# Side-chain changes in a minibinder against the Synechocystis phosphatase slr0328

The target was slr0328, a putative low molecular weight protein-tyrosine-phosphatase from Synechocystis sp. The site spanned a pair of strands, neighbouring loops and a helical stretch rich in acidic residues.

Target sequence: MKLLFVCLGNICRSPAAENIMNAQIDQAGLGAKIVCDSAGTSSYHVGDSPDRRMTESLKKRGYRVQGRARQFFPEDFAEFDLILAMDGDNYRNILAQDPAGQYHHKVKMICDYTEKFGDREVPDPYYGGQAGFEHVIDLLEDACGNLLTSLGKELVN

Starting minibinder, 76 residues: GERERFLKLIRYIEYLFEEFKKLVEEEGIESWNARRVWRNFKYYVKEVKKEYKDFKEKNPDLKAKIEKQIALLSYV

This is the structural model for those sequences.
């Protein structure tokens, strides 16, 4: 099972989702069955490290933060089994790259998996204060945990 | 600008190549992380190749300064 988390810049929300999911996959012992990556709908930040503020917040919670931003590639539709958008603009941008609709069934909103929060989108914390980064992490911990539980049930041996 | 974006991409492909080498040593060439980093490297090398001819004509002063990074294009 190959998961791709997608936001605008690939420096805040989608790197956070990737790092949170990696930790949860490892804790569940599912590293042989589930892998993930992240990307951005914009090329603006390609090559940049994750946002320093998001990195600090994640590290305080014990997460490892690695890698650099990349853009979403058309080849990602074939490579990944599930593509998880952070907000509605991300979702629409991903679908627009598949005008024939062949891969639209792979594209979901990450907030479809939230249970503790009513949020329908993961807000962009880039222009907000520290509380915005903490809320994004709380939201993604919930959504990723529920997604992983759902995938674990589907991977019955 | 266009010049700064190209240089940023050049530095990024160098980063990806170094990350690939580390991941091969640590996890093996067939590992998920080594394969995904190599896939990213190939993608951006192709993007840089499309722009490099025009870039070098417009920026002849930079050719020697980025020679090491440009050599990486030969891996794809």
């Amino acid at each position: 099972m190959k998961l791709l988390f997608v936001c605008l810049g690939n420096i805040c929300r989608s790197p956070a989702a990737e790092n949170i999911m990696n930790a949860q996959i490892d804790q569940a012992g599912l590293g042989a069955k589930i892998v993930c990556d992240s990307a951005g709908t914009s090329s603006y930040h390609v090559g940049d490290s994750p946002d320093r503020r998001m990195t600090e917040s994640l590290k305080k919670r014990g997460y490892r933060v690695q890698g650099r931003a990349r853009q979403f590639f058309p080849e990602d539709f074939a490579e990944f089994d599930l593509i998880l958008a952070m907000d509605g603009d991300n979702y629409r941008n991903i679908l627009a790259q598949d005008p024939a609709g062949q891969y639209h069934h792979k594209v979901k909103m990450i907030c479809d998996y939230t249970e503790k929060f009513g949020d329908r989108e993961v807000p962009d914390p880039y222009y907000g204060g520290q509380a915005g980064f903490e809320h994004v992490i709380d939201l993604l911990e919930d959504a990723c945990g529920n997604l992983l539980t759902s995938l674990g049930k589907e991977l019955v041996n | 600008g266009e010049r700064e974006r190209f240089l940023k991409l050049i530095r990024y492909i160098e980063y990806l190549f170094e990350e690939f080498k580390k991941l091969v040593e640590e996890e093996g060439i067939e590992s998920w992380n080594a394969r995904r980093v190599w896939r990213n490297f190939k993608y951006y090398v192709k993007e840089v190749k499309k722009e490099y001819k025009d870039f070098k004509e417009k920026n002849p002063d930079l050719k020697a300064k980025i020679e090491k990074q440009i050599a990486l294009l030969s891996y794809v």

All structures and binding outcomes here came from prediction, and none was measured.

On the binder's first helix, Lys8, Tyr12 and Tyr15 met the target loops around Val46, Asp48 and Arg68. On its second helix, Trp32 lay against the target's strands, Arg36 and Arg39 paired with acidic side chains, and Tyr43 and Tyr44 rested on target Phe73. Each variant was built from and compared with the best design so far, called the parent sequence.

## Trp32→Tyr/Asn40→Arg/Asp61→Arg

This variant was predicted to be strongly deleterious. It could not be placed reliably on the target, so its contacts were unknown. In the parent sequence, Trp32 had nestled against target Lys2, Val35 and Phe80 and hydrogen-bonded to the Cys36 backbone, while binder Asn40 had grazed target Arg70 and Phe73. A smaller ring at 32 or a positive charge near that arginine could each have hurt.

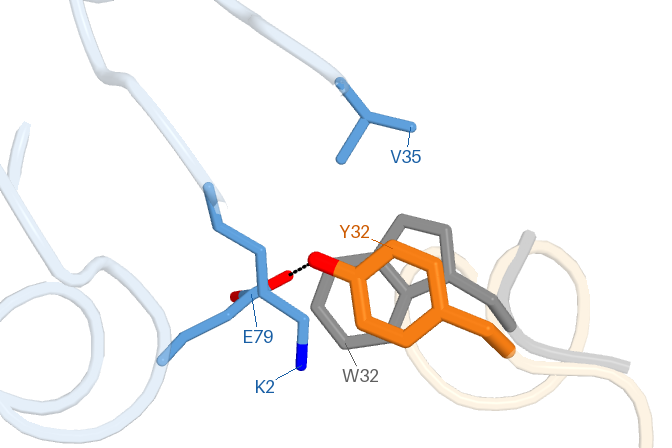
Trp32→Tyr, with the old binder overlaid on the new pose, the old side chain gray, the new one orange, and target Lys2, Val35 and Glu79 blue. Dashes in these pictures mark polar contacts in a single prediction; a bond that most other predictions lack is treated as absent in the text.

## Lys8→Phe/Tyr15→His/Tyr43→Val

These changes were expected to give a much weaker binder. Phe8 lay against target Val46 but could not replace the lysine's salt bridge to Asp48. His15 and Val43 still reached target Arg68 and Phe73, respectively, with smaller side chains. Binder Tyr12 also lost its packing on target Arg68 and its hydrogen bond to the Ala69 backbone, suggesting that the disturbance spread beyond the changed positions.

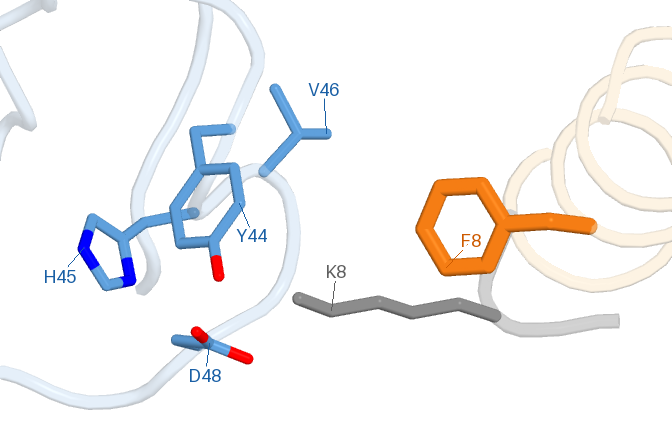
Lys8→Phe beside target Tyr44, His45, Val46 and Asp48.

## Gly1→Ser/Asn40→Tyr/Tyr44→Gln/Asp61→Glu

The predicted effect of this combination was neutral. Binder Tyr44 had covered target Val46 and Phe73 and hydrogen-bonded to the Gln71 backbone, whereas glutamine only brushed Val46. Meanwhile, the new Tyr40 hydrogen-bonded to target Asp37 and lay against Arg70. A gain at 40 may have offset a loss at 44, as positions 1 and 61 made no lasting contact.

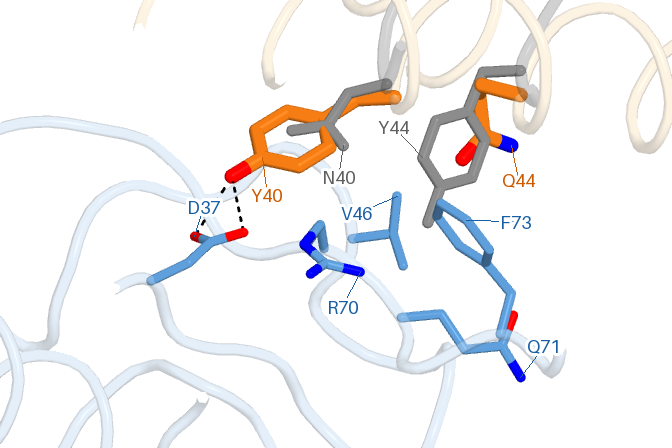
Tyr44→Gln and Asn40→Tyr with target Asp37, Val46, Arg70, Gln71 and Phe73.

## Tyr43→Trp

Tryptophan at 43 was predicted to be beneficial. Tyrosine at this second-helix position had touched only target Phe73. The indole kept that contact, extended to Gln71 and hydrogen-bonded to Glu75. A broad ring with an NH donor seemed well suited to an aromatic patch bordered by a carboxylate. This variant became the parent sequence.

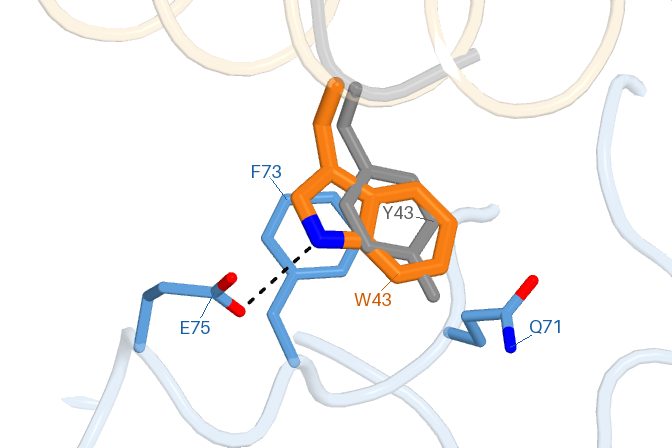
Tyr43→Trp next to target Gln71, Phe73 and Glu75.

## Val45→Ala

Alanine at 45 performed about the same as valine in silico. Neither residue engaged the target, although both sat on the second helix. Binder Asn40 lost a contact with target Phe73 at no evident cost, and the change was not kept.

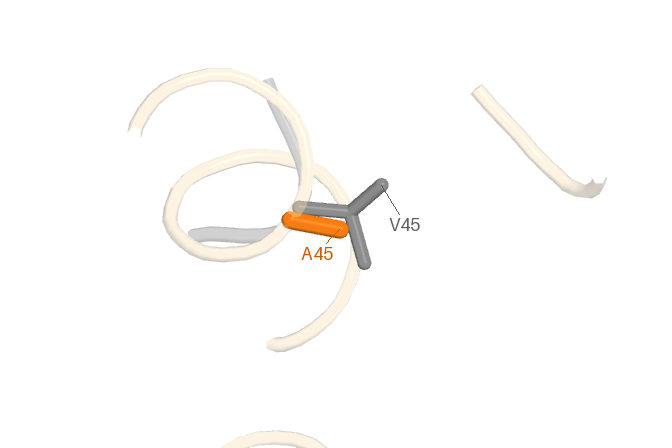
Val45→Ala, with no target residue near enough to show.

## Arg36→Trp/Asn40→Gln/Tyr44→Ile

By the model, this variant was far less likely to bind, and no dependable binding arrangement emerged. Arg36 had formed salt bridges with target Glu18 and Asp37, which tryptophan cannot do. Binder Tyr44 had hydrogen-bonded to target Gln71, and isoleucine has no polar side-chain group to offer. Either loss was a plausible cause, but neither could be separated from the change at 40.

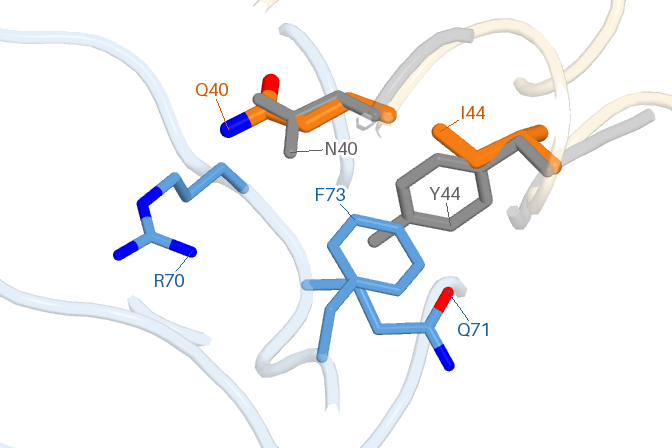
Tyr44→Ile and Asn40→Gln near target Arg70, Gln71 and Phe73, with the old binder superimposed on the new pose.

## Lys8→His

Histidine at 8 was predicted to be neutral. The salt bridge to target Asp48 gave way to a hydrogen bond with the Val46 backbone. The charge pair therefore appeared replaceable when another polar contact tied the first helix to this loop. The parent sequence retained lysine.

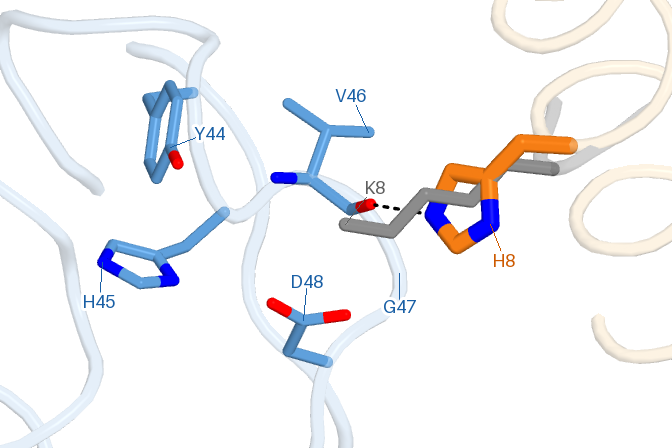
Lys8→His alongside target residues Tyr44 through Asp48.

## Trp43→Tyr/Phe55→Leu/Asp61→Glu

This variant was expected to bind about as well as the parent sequence, and it was not adopted. Tyr43 held on to target Phe73 but gave up Gln71 and Glu75, while binder positions 55 and 61 stayed out of the interface. Given the earlier gain from tryptophan, a penalty would have made sense, and the contacts did not explain its absence.

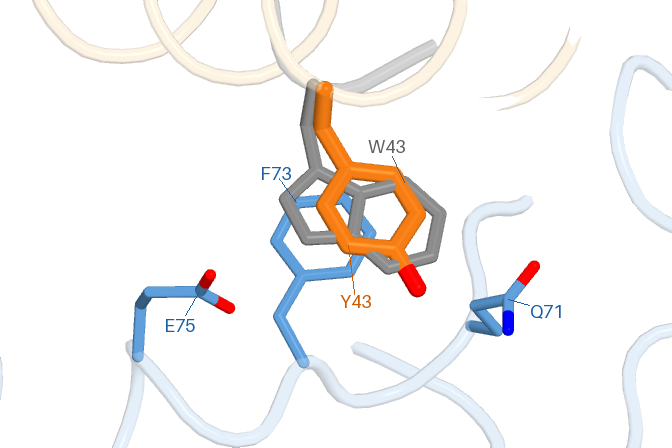
Trp43→Tyr with target Gln71, Phe73 and Glu75.

## Glu30→Asp/Asn40→Tyr/Trp43→Tyr/Val45→Leu

Together, these changes had a negative predicted effect. Tyr40 hydrogen-bonded to target Asp37 and Arg70, but Tyr43 again reached only target Phe73. Binder Tyr12 and Trp32 also lost their hydrogen bonds to the target backbone at Ala69 and Cys36. Those losses may have outweighed anything gained at 40. Positions 30 and 45 made no steady contact, though an indirect effect remained possible.

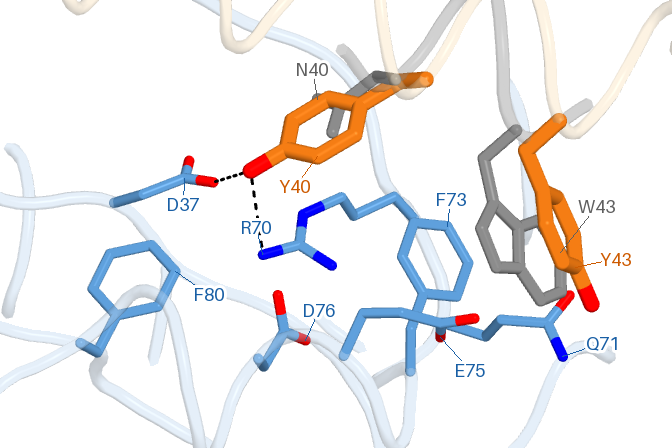
Asn40→Tyr and Trp43→Tyr among target Asp37, Arg70, Gln71, Phe73 and Glu75.

## Asn40→Arg/Trp43→Tyr/Asp54→Glu/Ile66→Leu

This variant underperformed by a wide margin in silico. Arg40 formed a salt bridge with target Asp37, but also brought its positive charge up against target Arg70. The extra contacts of Trp43 disappeared, as did the hydrogen bonds to the target backbone at Ala69 and Cys36. With positions 54 and 66 outside the interface, repulsion on top of a poorer fit was a reasonable reading.

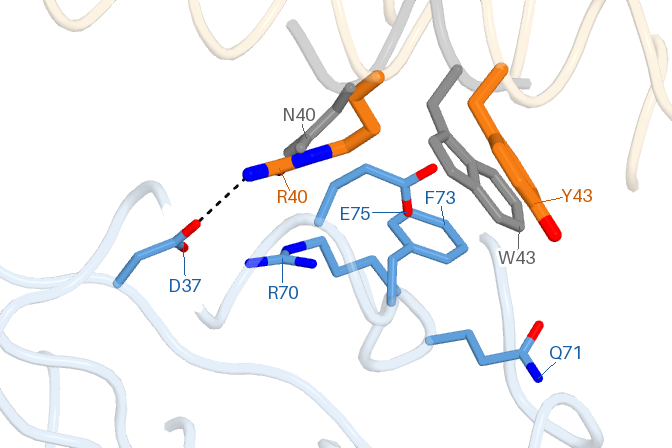
Trp43→Tyr and Asn40→Arg with target Asp37, Arg70, Gln71, Phe73 and Glu75.

## Gly1→Ser/Trp32→Tyr/Tyr44→Gln

The predicted effect here was strongly negative. Tyr32 preserved the hydrogen bond to the target's Cys36 backbone and the contact with Val35, but no longer packed against Lys2, Cys36 or Phe80. Gln44 only skimmed the surface that tyrosine had covered. The changes at 1 and 44 had been tolerated earlier alongside Tyr40, so the smaller ring at 32, an uncompensated loss at 44, or both could have been responsible.

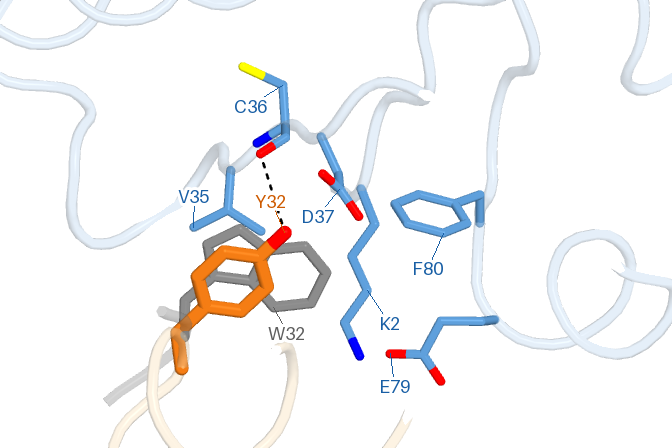
Trp32→Tyr among target Lys2, Val35, Cys36 and Phe80.

## Arg39→Glu

Reversing the charge at 39 was predicted to be deleterious. Arginine had formed a salt bridge with target Asp76, hydrogen-bonded to the Glu75 backbone and leaned on Glu79. Glutamate made no lasting contact, and binder Arg36 traded its salt bridge with target Glu18 for one with Asp76. Although target Arg70 was close by, the acidic residues apparently mattered more at this position.

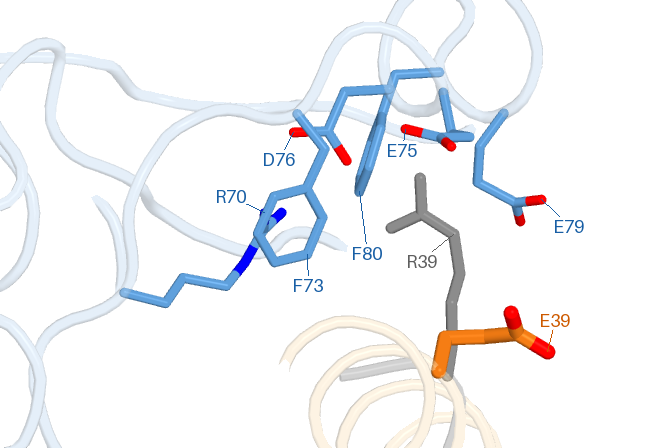
Arg39→Glu near target Arg70, Glu75, Asp76 and Glu79.

## Lys8→Trp

With tryptophan at 8, the design was much less likely to bind, by the model. The change removed the partner of target Asp48, and the resulting complex was too uncertain for contacts to be read. Since histidine had lost the same salt bridge harmlessly, a bulky, mostly nonpolar ring was the likelier problem. That reading also fitted the earlier variant containing Phe8.

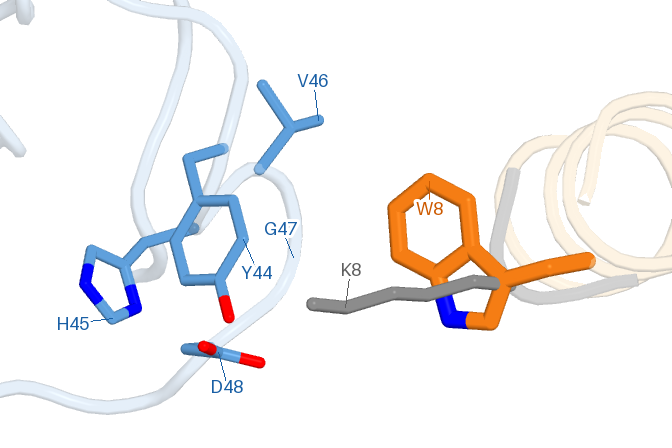
Lys8→Trp beside target residues Tyr44 through Asp48.

## Arg35→Tyr/Asn40→Tyr/Val45→Ala

This combination was expected to be a stronger binder. Arg35 had sat near the like charge of target Lys2, whereas Tyr35 lay against target Glu79 and hydrogen-bonded to it. Tyr40 spread across target Asp37, Arg70 and Phe73, with a hydrogen bond to Asp37. Neutral rings bearing hydroxyls plausibly suited this surface of mixed charge.

Ala45 had been neutral alone, which pointed to the tyrosines, but neither was tested by itself. All three changes passed into the parent sequence.

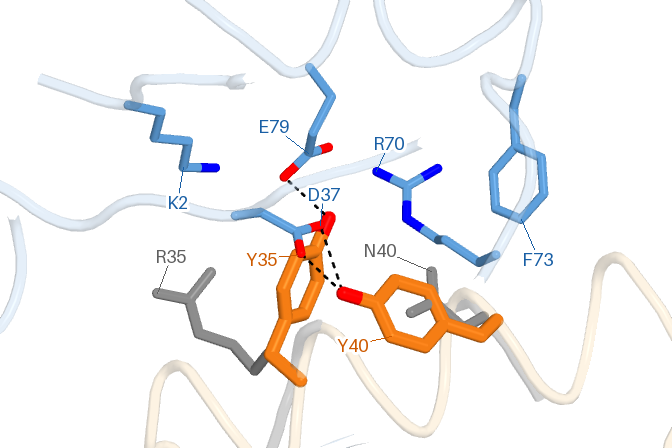
Asn40→Tyr and Arg35→Tyr with target Lys2, Asp37, Arg70, Phe73 and Glu79.

## Glu25→Lys/Glu47→Ala/Lys56→Ile/Asp61→Glu

This variant slightly outperformed the parent sequence in silico and replaced it. Position 25 lay on the first helix, 47 and 56 on the second, and 61 on the third. None touched the target consistently before or after, so the contacts offered no explanation. Altered overall charge or helix stability was only a conjecture.

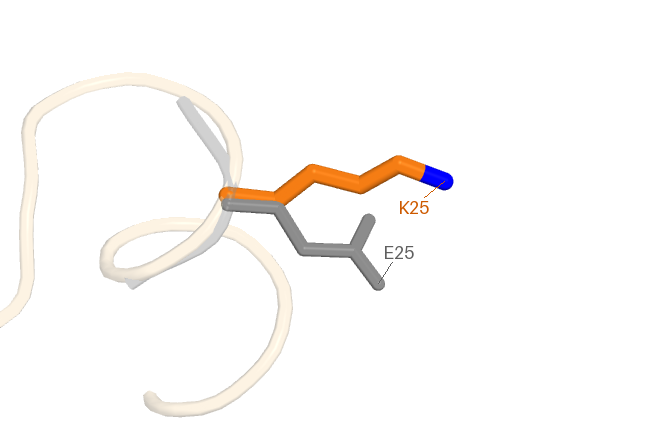
Glu25→Lys, with no target residue within drawing range.

## Trp43→Gln

Glutamine at 43 was expected to make a weaker binder. It touched target Phe73 and Glu75 but lacked the indole's hydrogen bond to Glu75 and its contact with Gln71. Nearby, binder Tyr40 came off target Phe73, and binder Tyr44 lost packing and a hydrogen bond with target Gln71. The large ring thus appeared to help seat its aromatic neighbours.

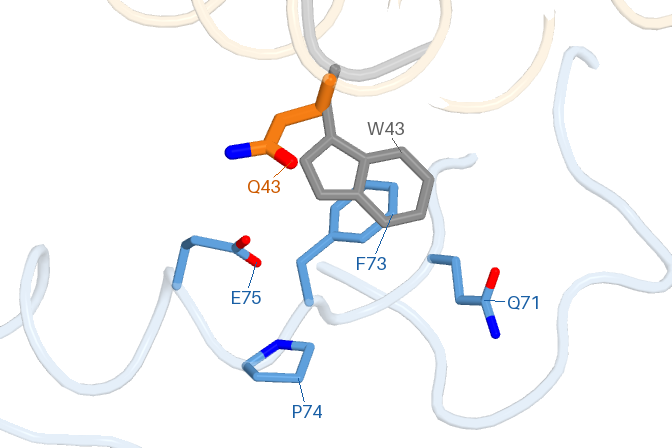
Trp43→Gln next to target Gln71, Phe73, Pro74 and Glu75.

## Arg5→Lys/Tyr35→Arg/Tyr40→Arg/Trp43→Tyr

These changes were predicted to be severely deleterious. Arg35 lost the tyrosine's hold on target Glu79, Tyr43 kept only target Phe73, and Lys5 gave up a marginal contact with target Ser43. Arg40 again paired with target Asp37 while crowding Arg70, and the hydrogen bonds to the target backbone at Ala69 and Cys36 were again missing. Several of these losses probably added up.

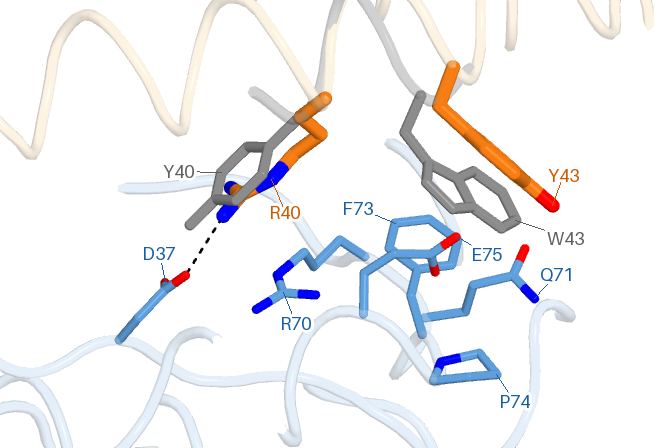
Tyr40→Arg and Trp43→Tyr among target Asp37, Arg70, Gln71, Phe73 and Glu75.

## The resulting design and what the target favored

The best design carried Glu25→Lys/Arg35→Tyr/Asn40→Tyr/Tyr43→Trp/Val45→Ala/Glu47→Ala/Lys56→Ile/Asp61→Glu. It was expected to be a much stronger binder than the starting design, and its interface was modelled with confidence.

Final sequence: GERERFLKLIRYIEYLFEEFKKLVKEEGIESWNAYRVWRYFKWYAKAVKKEYKDFIEKNPELKAKIEKQIALLSYV

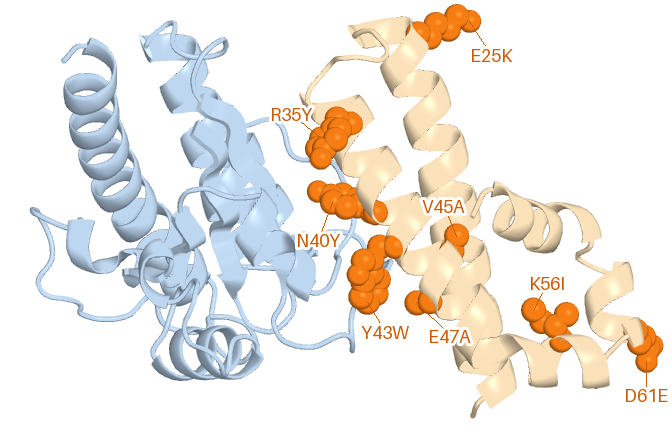
The whole final complex, with the target pale blue, the binder pale orange, and side chains that differ from the start as orange spheres.

The predictions favored a second helix lined with aromatic side chains that could also hydrogen-bond. Trp32 covered the target's Val35 and Phe80 patch, and Tyr35 met target Glu79. Tyr40, Trp43 and Tyr44 surrounded target Phe73 while bonding to Asp37, Glu75 and Gln71, respectively. Of these rings, Trp43 had the most direct support from single changes.

Between the rings, the predictions favored positive charge facing acids: Arg36 toward target Glu18 and Asp37, and Arg39 toward target Asp76 and Glu79. On the first helix, they favored a polar residue at 8, either lysine or histidine, with Tyr12 and Tyr15 resting on the target loops.

The changes to avoid, by the model, were a large hydrophobic ring at 8, an acid at 39 and glutamine at 43. Tyrosine at 32 and arginine at 40 also looked unfavorable, although they appeared only in combinations. Every variant that lost the hydrogen bond from binder Tyr12 to the target's Ala69 backbone, or from binder Trp32 to its Cys36 backbone, underperformed in silico, even when it gained a salt bridge elsewhere.